The binder covered a largely hydrophobic surface of a bacterial short-chain dehydrogenase, running along one face of a helix and onto a neighboring strand. Its partner in every model was this one chain, and the binder itself was a 94-residue miniprotein. All structures and binding effects described here were computed, and none was measured.

Target sequence: MSGNTILVTGGASGIGLALAERFLKAGNTVINVSSGLAFTPMASAPVYSATKAAIHSFTMSLRYQAQKQNINVIEVAPPAVNTDLGGVGLHTFGEPLDDFADAVFAGFERNQLEIGYRMSERALRLSRDEIDETFQALNDRISGANH

Starting binder sequence: SNEDAVRAVVNTVRFPILMVRLAEVAEDDEEERERILDEMRDTGNDLVRRMREVGEAPEIPEFVQISQFPNGVYVFSFDDDGVDIEFFESDDDN

In silico complex, binder last:
């Protein structure tokens, strides 16, 4: 599946081979997708929130361990997403999808290890006391919306 | 069920373990690569099924794996049909 389309080895030059050799030695990058719900769970979806908390916590440990194998492990926490079938997948953010992708890529270029966007960026940076306040406000809002 | 909830959490952490294993595969070891990808497909499909049995409303996580070799990126997307695996070759201009 690989190696025969991207690096064109010129007959007189070794540049293509040298690039391939460098990419072979470069560490790989793994991106795990979490959510703001990892930090401020949604009480109406406790299992889903628990999976997001698990992926966040596990990613921190995995990142530390994977350094020994020269593998970079990065977390991206998108803002809330929905499916029209009740809870699977990432849907468009409408017009801001390009803005989200641009922000994630910019964070990647700055070697950020945990990258969010708007509310999920805030969620990644909340202090412990801010988490308690945000959790309560979020779940009060959701509970009110269900009325 | 409780068993579905427990399995969903287990699959959630198993998937990134497999992603790191995939990143560790030797570039010319296609058999091991395919074996890991199959295992990832099974794990992701079970995760989606378990989350459906749990019956909560919101999203299931999407994972993105970036593999610097072999010159592309694997993207793992979770939807109604389970996990979809796409490989995007790099447009390398060096």
């Amino acid at each position: 599946m690989s190696g025969n389309t991207i690096l064109v080895t010129g007959g007189a030059s070794g540049i293509g081979l040298a690039l391939a050799e460098r990419f072979l030695k470069a560490g790989n990058t793994v991106i795990n997708v979490s959510s703001g719900l990892a930090f401020t769970p949604m009480a109406s979806a406790p299992v889903y929130s628990a999976t997001k908390a698990a992926i966040h916590s596990f990613t921190m440990s995995l990142r530390y361990q994977a350094q020994k194998q020269n593998i970079n492990v990065i977390e991206v926490a998108p803002p809330a997403v929905n499916t029209d079938l009740g809870g699977v997948g990432l849907h468009t953010f409408g017009e801001p999808l390009d803005d989200f992708a641009d922000a994630v890529f910019a964070g990647f270029e700055r070697n950020q290890l945990e990258i969010g966007y708007r509310m999920s960026e805030r969620a990644l940076r909340l202090s412990r006391d801010e988490i308690d306040e945000t959790f309560q406000a979020l779940n009060d809002r959701i509970s009110g919306a269900n009325h | 069920s409780n068993e579905d909830a427990v399995r969903a959490v287990v699959n959630t952490v198993r998937f990134p373990i497999l992603m790191v294993r995939l990143a560790e595969v030797a570039e010319d070891d296609e058999e091991e690569r395919e074996r890991i990808l199959d295992e990832m497909r099974d794990t992701g499909n079970d995760l989606v099924r378990r989350m459906r049995e749990v019956g909560e409303a919101p999203e299931i996580p999407e994972f993105v794996q970036i593999s610097q070799f072999p010159n592309g990126v694997y993207v793992f997307s979770f939807d109604d049909d389970g996990v979809d695996i796409e490989f995007f070759e790099s447009d390398d201009d060096n």

In the starting model, the binder's first helix laid T12, V13, P16, I17 and V20 along the target's helical face, from T51 to L62. Binder M51, V54, E56 and P61 gathered around target V47 and Y48, while binder I66 rested against I31 in the target's strand. Each variant was built on the best design so far, called the parent.

Changing E to F at position 56 and F to H at position 78 decreased predicted affinity. Binder E56 had hydrogen-bonded to the backbone of target V47 and Y48. A phenyl ring cannot do that, and F56 only lay against target A45 and Y48 in a shifted pose. Position 78 made no lasting target contact with either residue. The lost hydrogen bonds were a plausible cause, though the two changes were not tested separately.

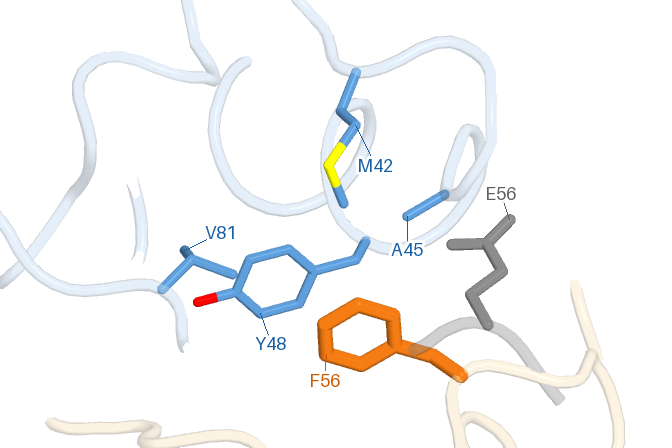
E to F at position 56 near target M42, A45, Y48 and V81, with the old binder overlaid on the new pose, the old side chain gray, the new one orange and target residues blue. Only one of the repeated predictions is pictured each time, with dashes for its possible hydrogen bonds; the text follows the consensus of the predictions, so the two can differ.

With V to A at position 64, predicted affinity stayed about level, and the parent was kept. This binder loop residue had only grazed target I31, N32 and V33. After a shift in pose, alanine grazed G16 and V33, so the smaller side chain apparently had little to lose.

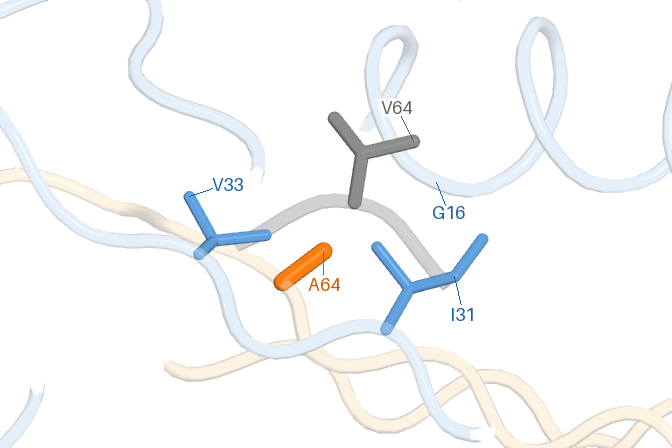
V to A at position 64, with target G16, I31 and V33.

F to Y at position 63 left predicted affinity essentially unchanged and was not adopted. The ring traded faint contact with target N32 and V33 for equally faint contact with K52, and the added hydroxyl found no steady partner on the target.

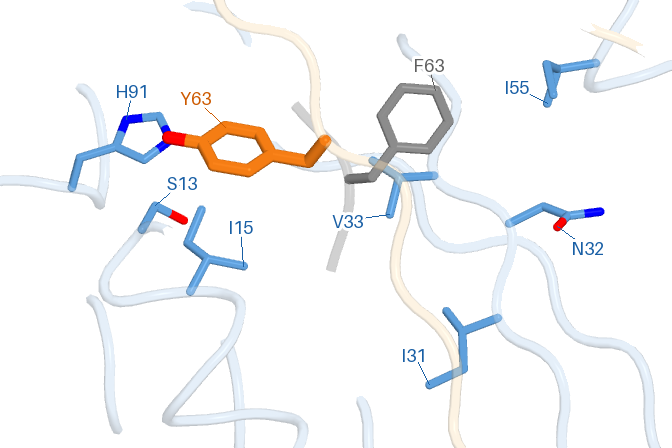
F to Y at position 63, with target residues including I31, N32, V33 and I55.

I to L at position 17 made no real difference to predicted affinity, so isoleucine stayed. Both isomers sat against target F58, which suggested that this contact tolerated different branching. The hydrogen bond from binder E24 to target Q69 disappeared at no evident net cost.

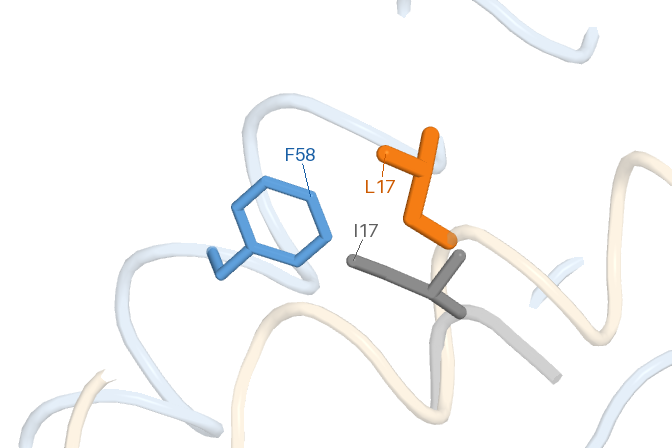
I to L at position 17, beside target F58.

Together, V to A at position 48 and I to Y at position 66 held predicted affinity steady, and neither was retained. Binder position 48 had no regular target contact before or after. As the pose moved, position 66 left target I31, settled against I6 and formed a backbone hydrogen bond with L7. One strand contact seemed simply to have replaced another.

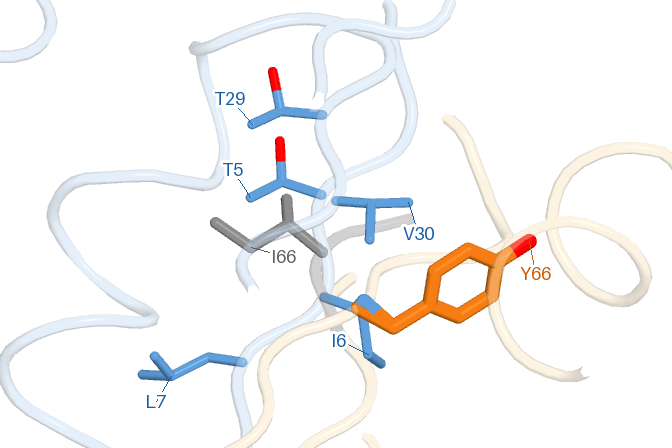
I to Y at position 66, with the old binder overlaid on the new pose, among target T5, I6, L7, T29 and V30.

Predicted affinity decreased with V to H at position 9 and E to M at position 27. Binder V9 had just brushed target T51 and A54, whereas histidine pressed against V47, A50 and T51. Position 27 stayed clear of the target. A bulkier, more polar ring may have suited this mostly nonpolar patch poorly, but the added contact alone did not explain the decrease, and the methionine could have contributed.

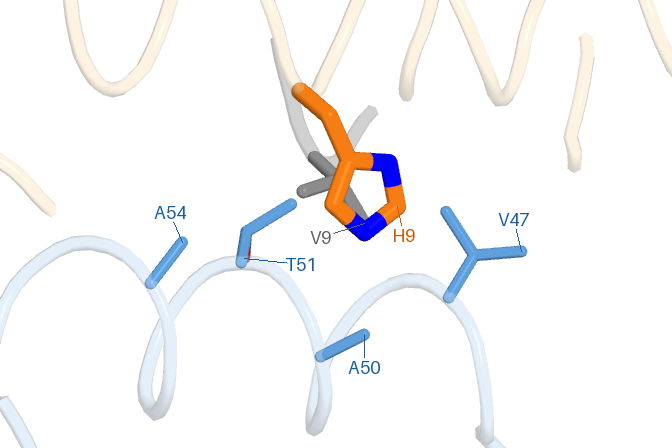
V to H at position 9, with target V47, A50, T51 and A54.

P to L at position 16 increased predicted affinity, and this variant became the parent. Proline, in the binder's first helix, had touched target I55 and F58. Leucine kept both and also reached N32 on the target's strand. The longer side chain probably filled the space between the target's helix and strand more fully. Replacing proline also restored a backbone NH, which may have steadied the binder's helix.

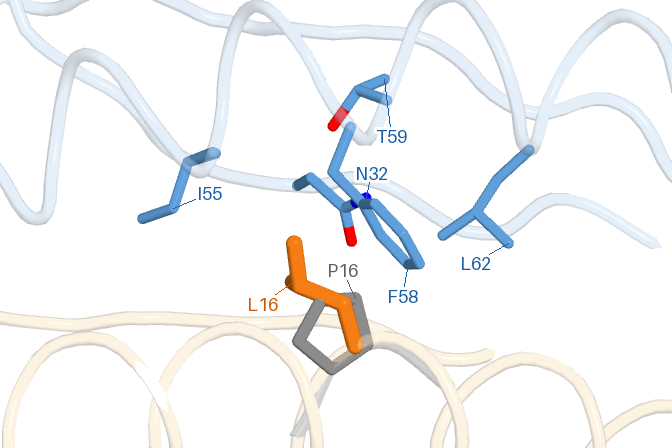
P to L at position 16, with the old binder overlaid on the new pose, among target N32, I55, F58, T59 and L62.

S to D at position 67 decreased predicted affinity. Serine, on the binder's first strand, had skimmed target T29 and V30, and aspartate added only a light touch on N28. The pose shifted: binder S90 met target L24, but binder A23, P61 and F63 lost their contacts with target I71, Y48 and I55, respectively. A charge with no partner, beside the target's strand, may have unsettled the fit.

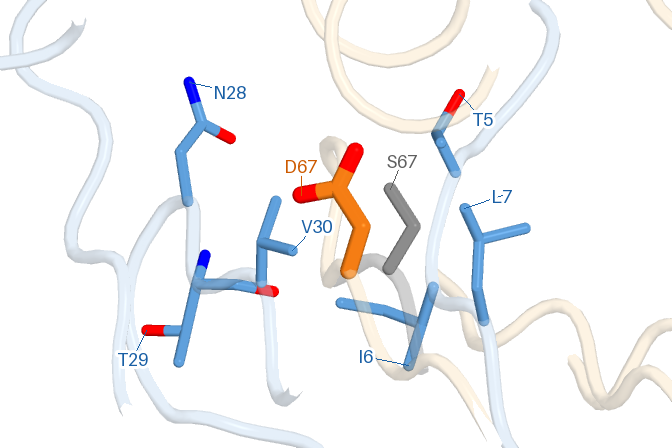
S to D at position 67, with target residues including N28, T29 and V30.

Predicted affinity hardly moved with E to Q at position 62 and N to Q at position 94, and the parent stood. Binder E62 had touched target I15 and shared a hydrogen bond involving the backbone with K52, while the terminal N94 had brushed target K25. In the shifted pose neither glutamine held a steady contact, suggesting that those interactions had mattered little.

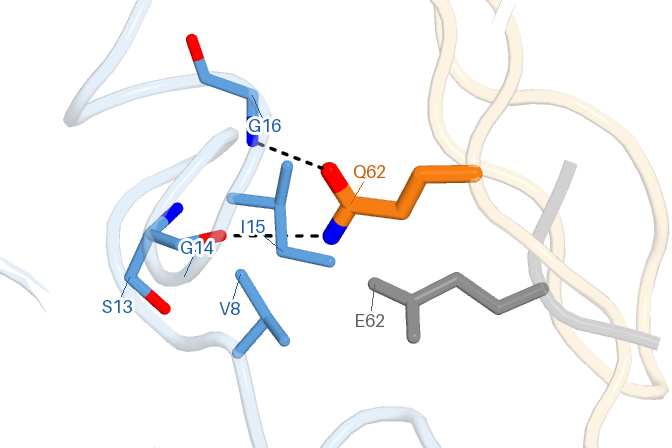
E to Q at position 62, with target V8, S13, G14, I15 and G16.

Q to V at position 68, combined with F to V at position 69, increased predicted affinity, and both were carried forward. Binder Q68 had hydrogen-bonded to the backbone of target L24 and touched G27. In the new pose, V68 nestled against target F23 and T29 and paired backbone to backbone with T29. Position 69 went from no steady contact to grazing target N28. Binder Q65 and P70 gained contacts with target V33 and N28, while binder F63 and V64 lost theirs with I55 and V33. Valine favors strand geometry, so better strand pairing was a likely explanation, although neither change could be credited alone.

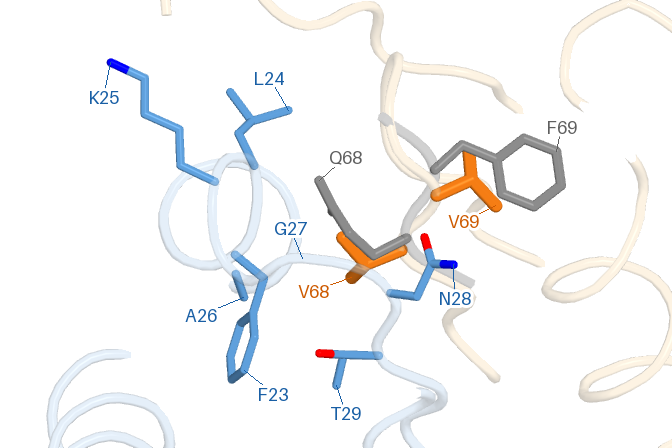
Q to V at position 68 and F to V at position 69, beside target F23 through T29.

E to Q at position 62 with Q to N at position 65 gave much the same predicted affinity, and both were set aside. Position 62 was peripheral either way, brushing target N82 before and Y48 and K52 after. Binder Q65 had lain against target N32 and V33 and hydrogen-bonded to the V33 backbone, but the shorter asparagine only skimmed I31 and N32. The pose moved and binder P61 left target Y48. The contacts did not explain why these losses cost so little.

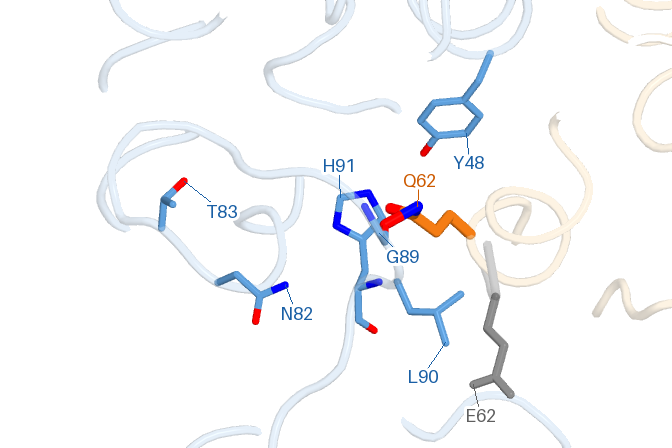
E to Q at position 62, with target residues including Y48, N82 and H91.

M to A at position 51 brought a decrease in predicted affinity. Methionine had reached from the binder's second helix to target V47 and Y48, and alanine was too short to touch either. New contacts from binder I60 to target Y48 and from binder F63 to target I55 evidently did not compensate. This isolated change pointed to a need for hydrophobic reach at the site.

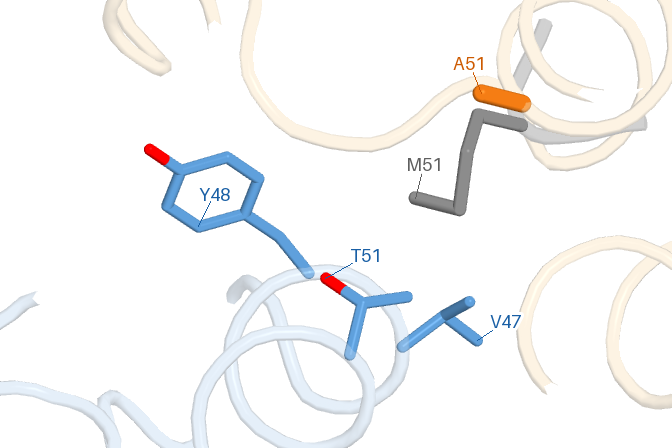
M to A at position 51, with target V47, Y48 and T51.

Predicted affinity increased with E to F at position 59, which gave a new parent. Glutamate, in the binder's third helix, had made no lasting contact. Phenylalanine fitted against target M42, A45 and Y48, probably burying nonpolar surface that a carboxylate could not use well. Binder E62 also gained contact with target Y48 and hydrogen bonds with K52 and H91. The increase came even though binder A5 and M51 lost target V47 and binder E56 lost target P46.

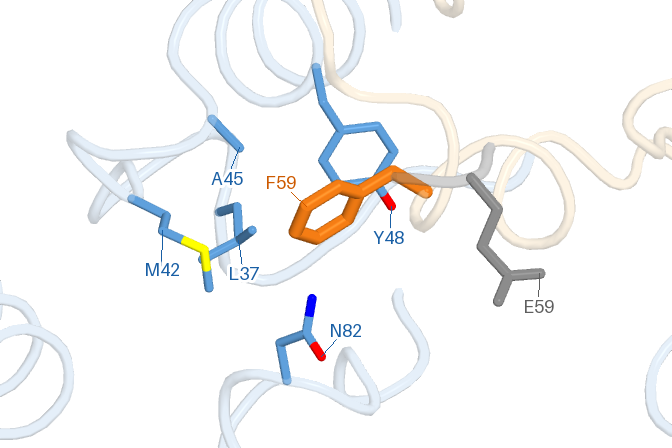
E to F at position 59, with the old binder overlaid on the new pose, among target L37, M42, A45, Y48 and N82.

V to L at position 13 had no clear effect on predicted affinity, and valine remained. Leucine kept the contact with target F58 and extended to A54, while binder E62 lost its hold on target H91. Either aliphatic residue appeared adequate here.

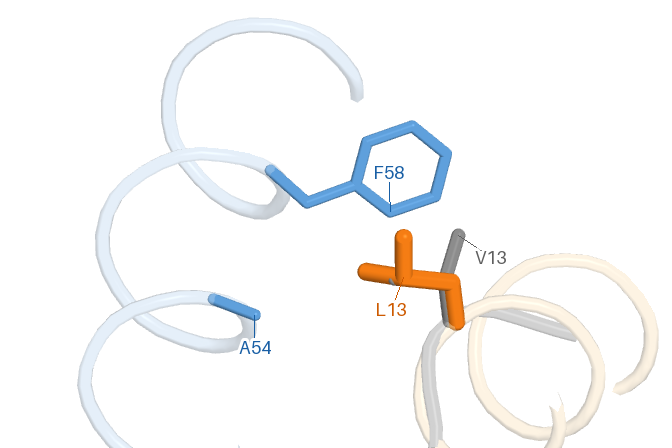
V to L at position 13, with target A54 and F58.

Changing I to Q at position 17 and E to H at position 62 also left predicted affinity about where it was, and the parent was retained. Glutamine still lay against target F58, presumably through its methylene groups. Histidine preserved the interactions with target Y48 and K52 but not H91, and binder A5 regained target V47. Both positions seemed tolerant.

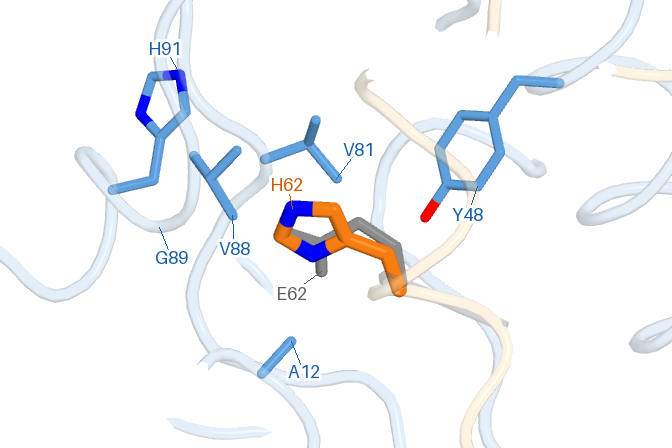
E to H at position 62, with target residues including Y48, V81 and H91.

For P to E at position 58, predicted affinity was again similar, and the change was not kept. Proline had made no steady target contact, and glutamate merely brushed target N82. Binder A5 picked up target V47, and binder E62 exchanged target H91 for V81, with no apparent net benefit.

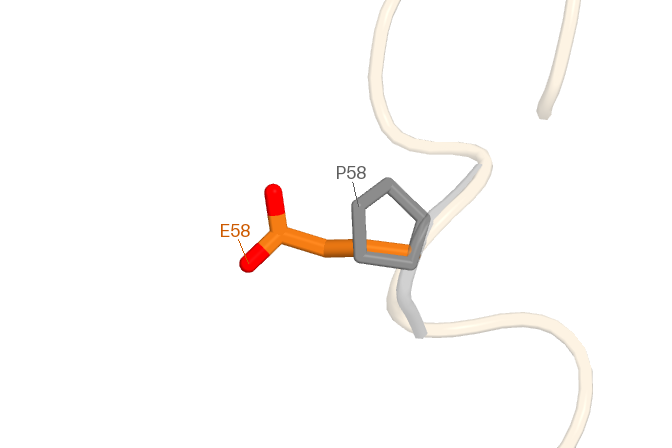
P to E at position 58, with no target residue near enough to be drawn.

The best design overall combined P to L at position 16, E to F at position 59, Q to V at position 68 and F to V at position 69. Its predicted affinity was far higher than that of the starting binder, and its interface was modelled with confidence.

Final binder sequence: SNEDAVRAVVNTVRFLILMVRLAEVAEDDEEERERILDEMRDTGNDLVRRMREVGEAPFIPEFVQISVVPNGVYVFSFDDDGVDIEFFESDDDN

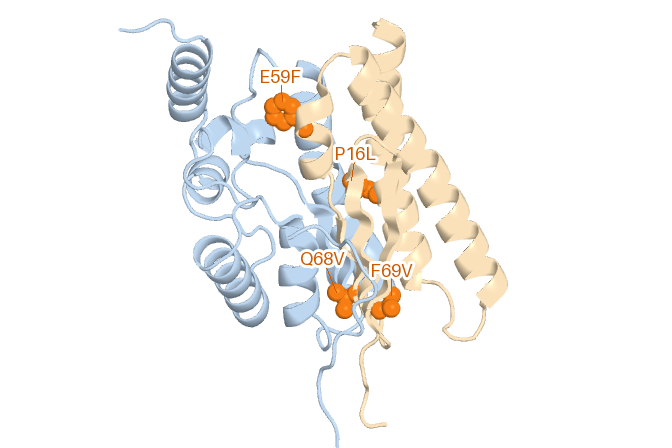
The whole final complex, with the target pale blue, the binder pale orange and side chains that differ from the start as orange spheres.

Against this target, the predictions favored hydrophobic coverage joined to strand pairing. The helical face around target I55, F58 and L62 took mostly aliphatic side chains from binder positions 13, 16, 17 and 20, with leucine preferred to proline at 16. The patch around target M42, A45, V47 and Y48 suited an aromatic ring at binder position 59, a long nonpolar side chain at 51 and, probably, a hydrogen-bond acceptor at 56. Along the target's strand, binder I66 and V68 paired with the backbone of I31 and T29, and valines at 68 and 69 were favored as a pair. Binder V73, V75 and F88 added nonpolar cover around target L17, A20 and nearby residues, although they were never varied.

The predictions disfavored alanine at binder position 51 and aspartate at 67. Less certainly, because each came with a second change, they argued against phenylalanine at 56 and histidine at 9. Binder positions 13, 17, 58 and 62 to 64 tolerated the changes tried but gained no predicted affinity from them.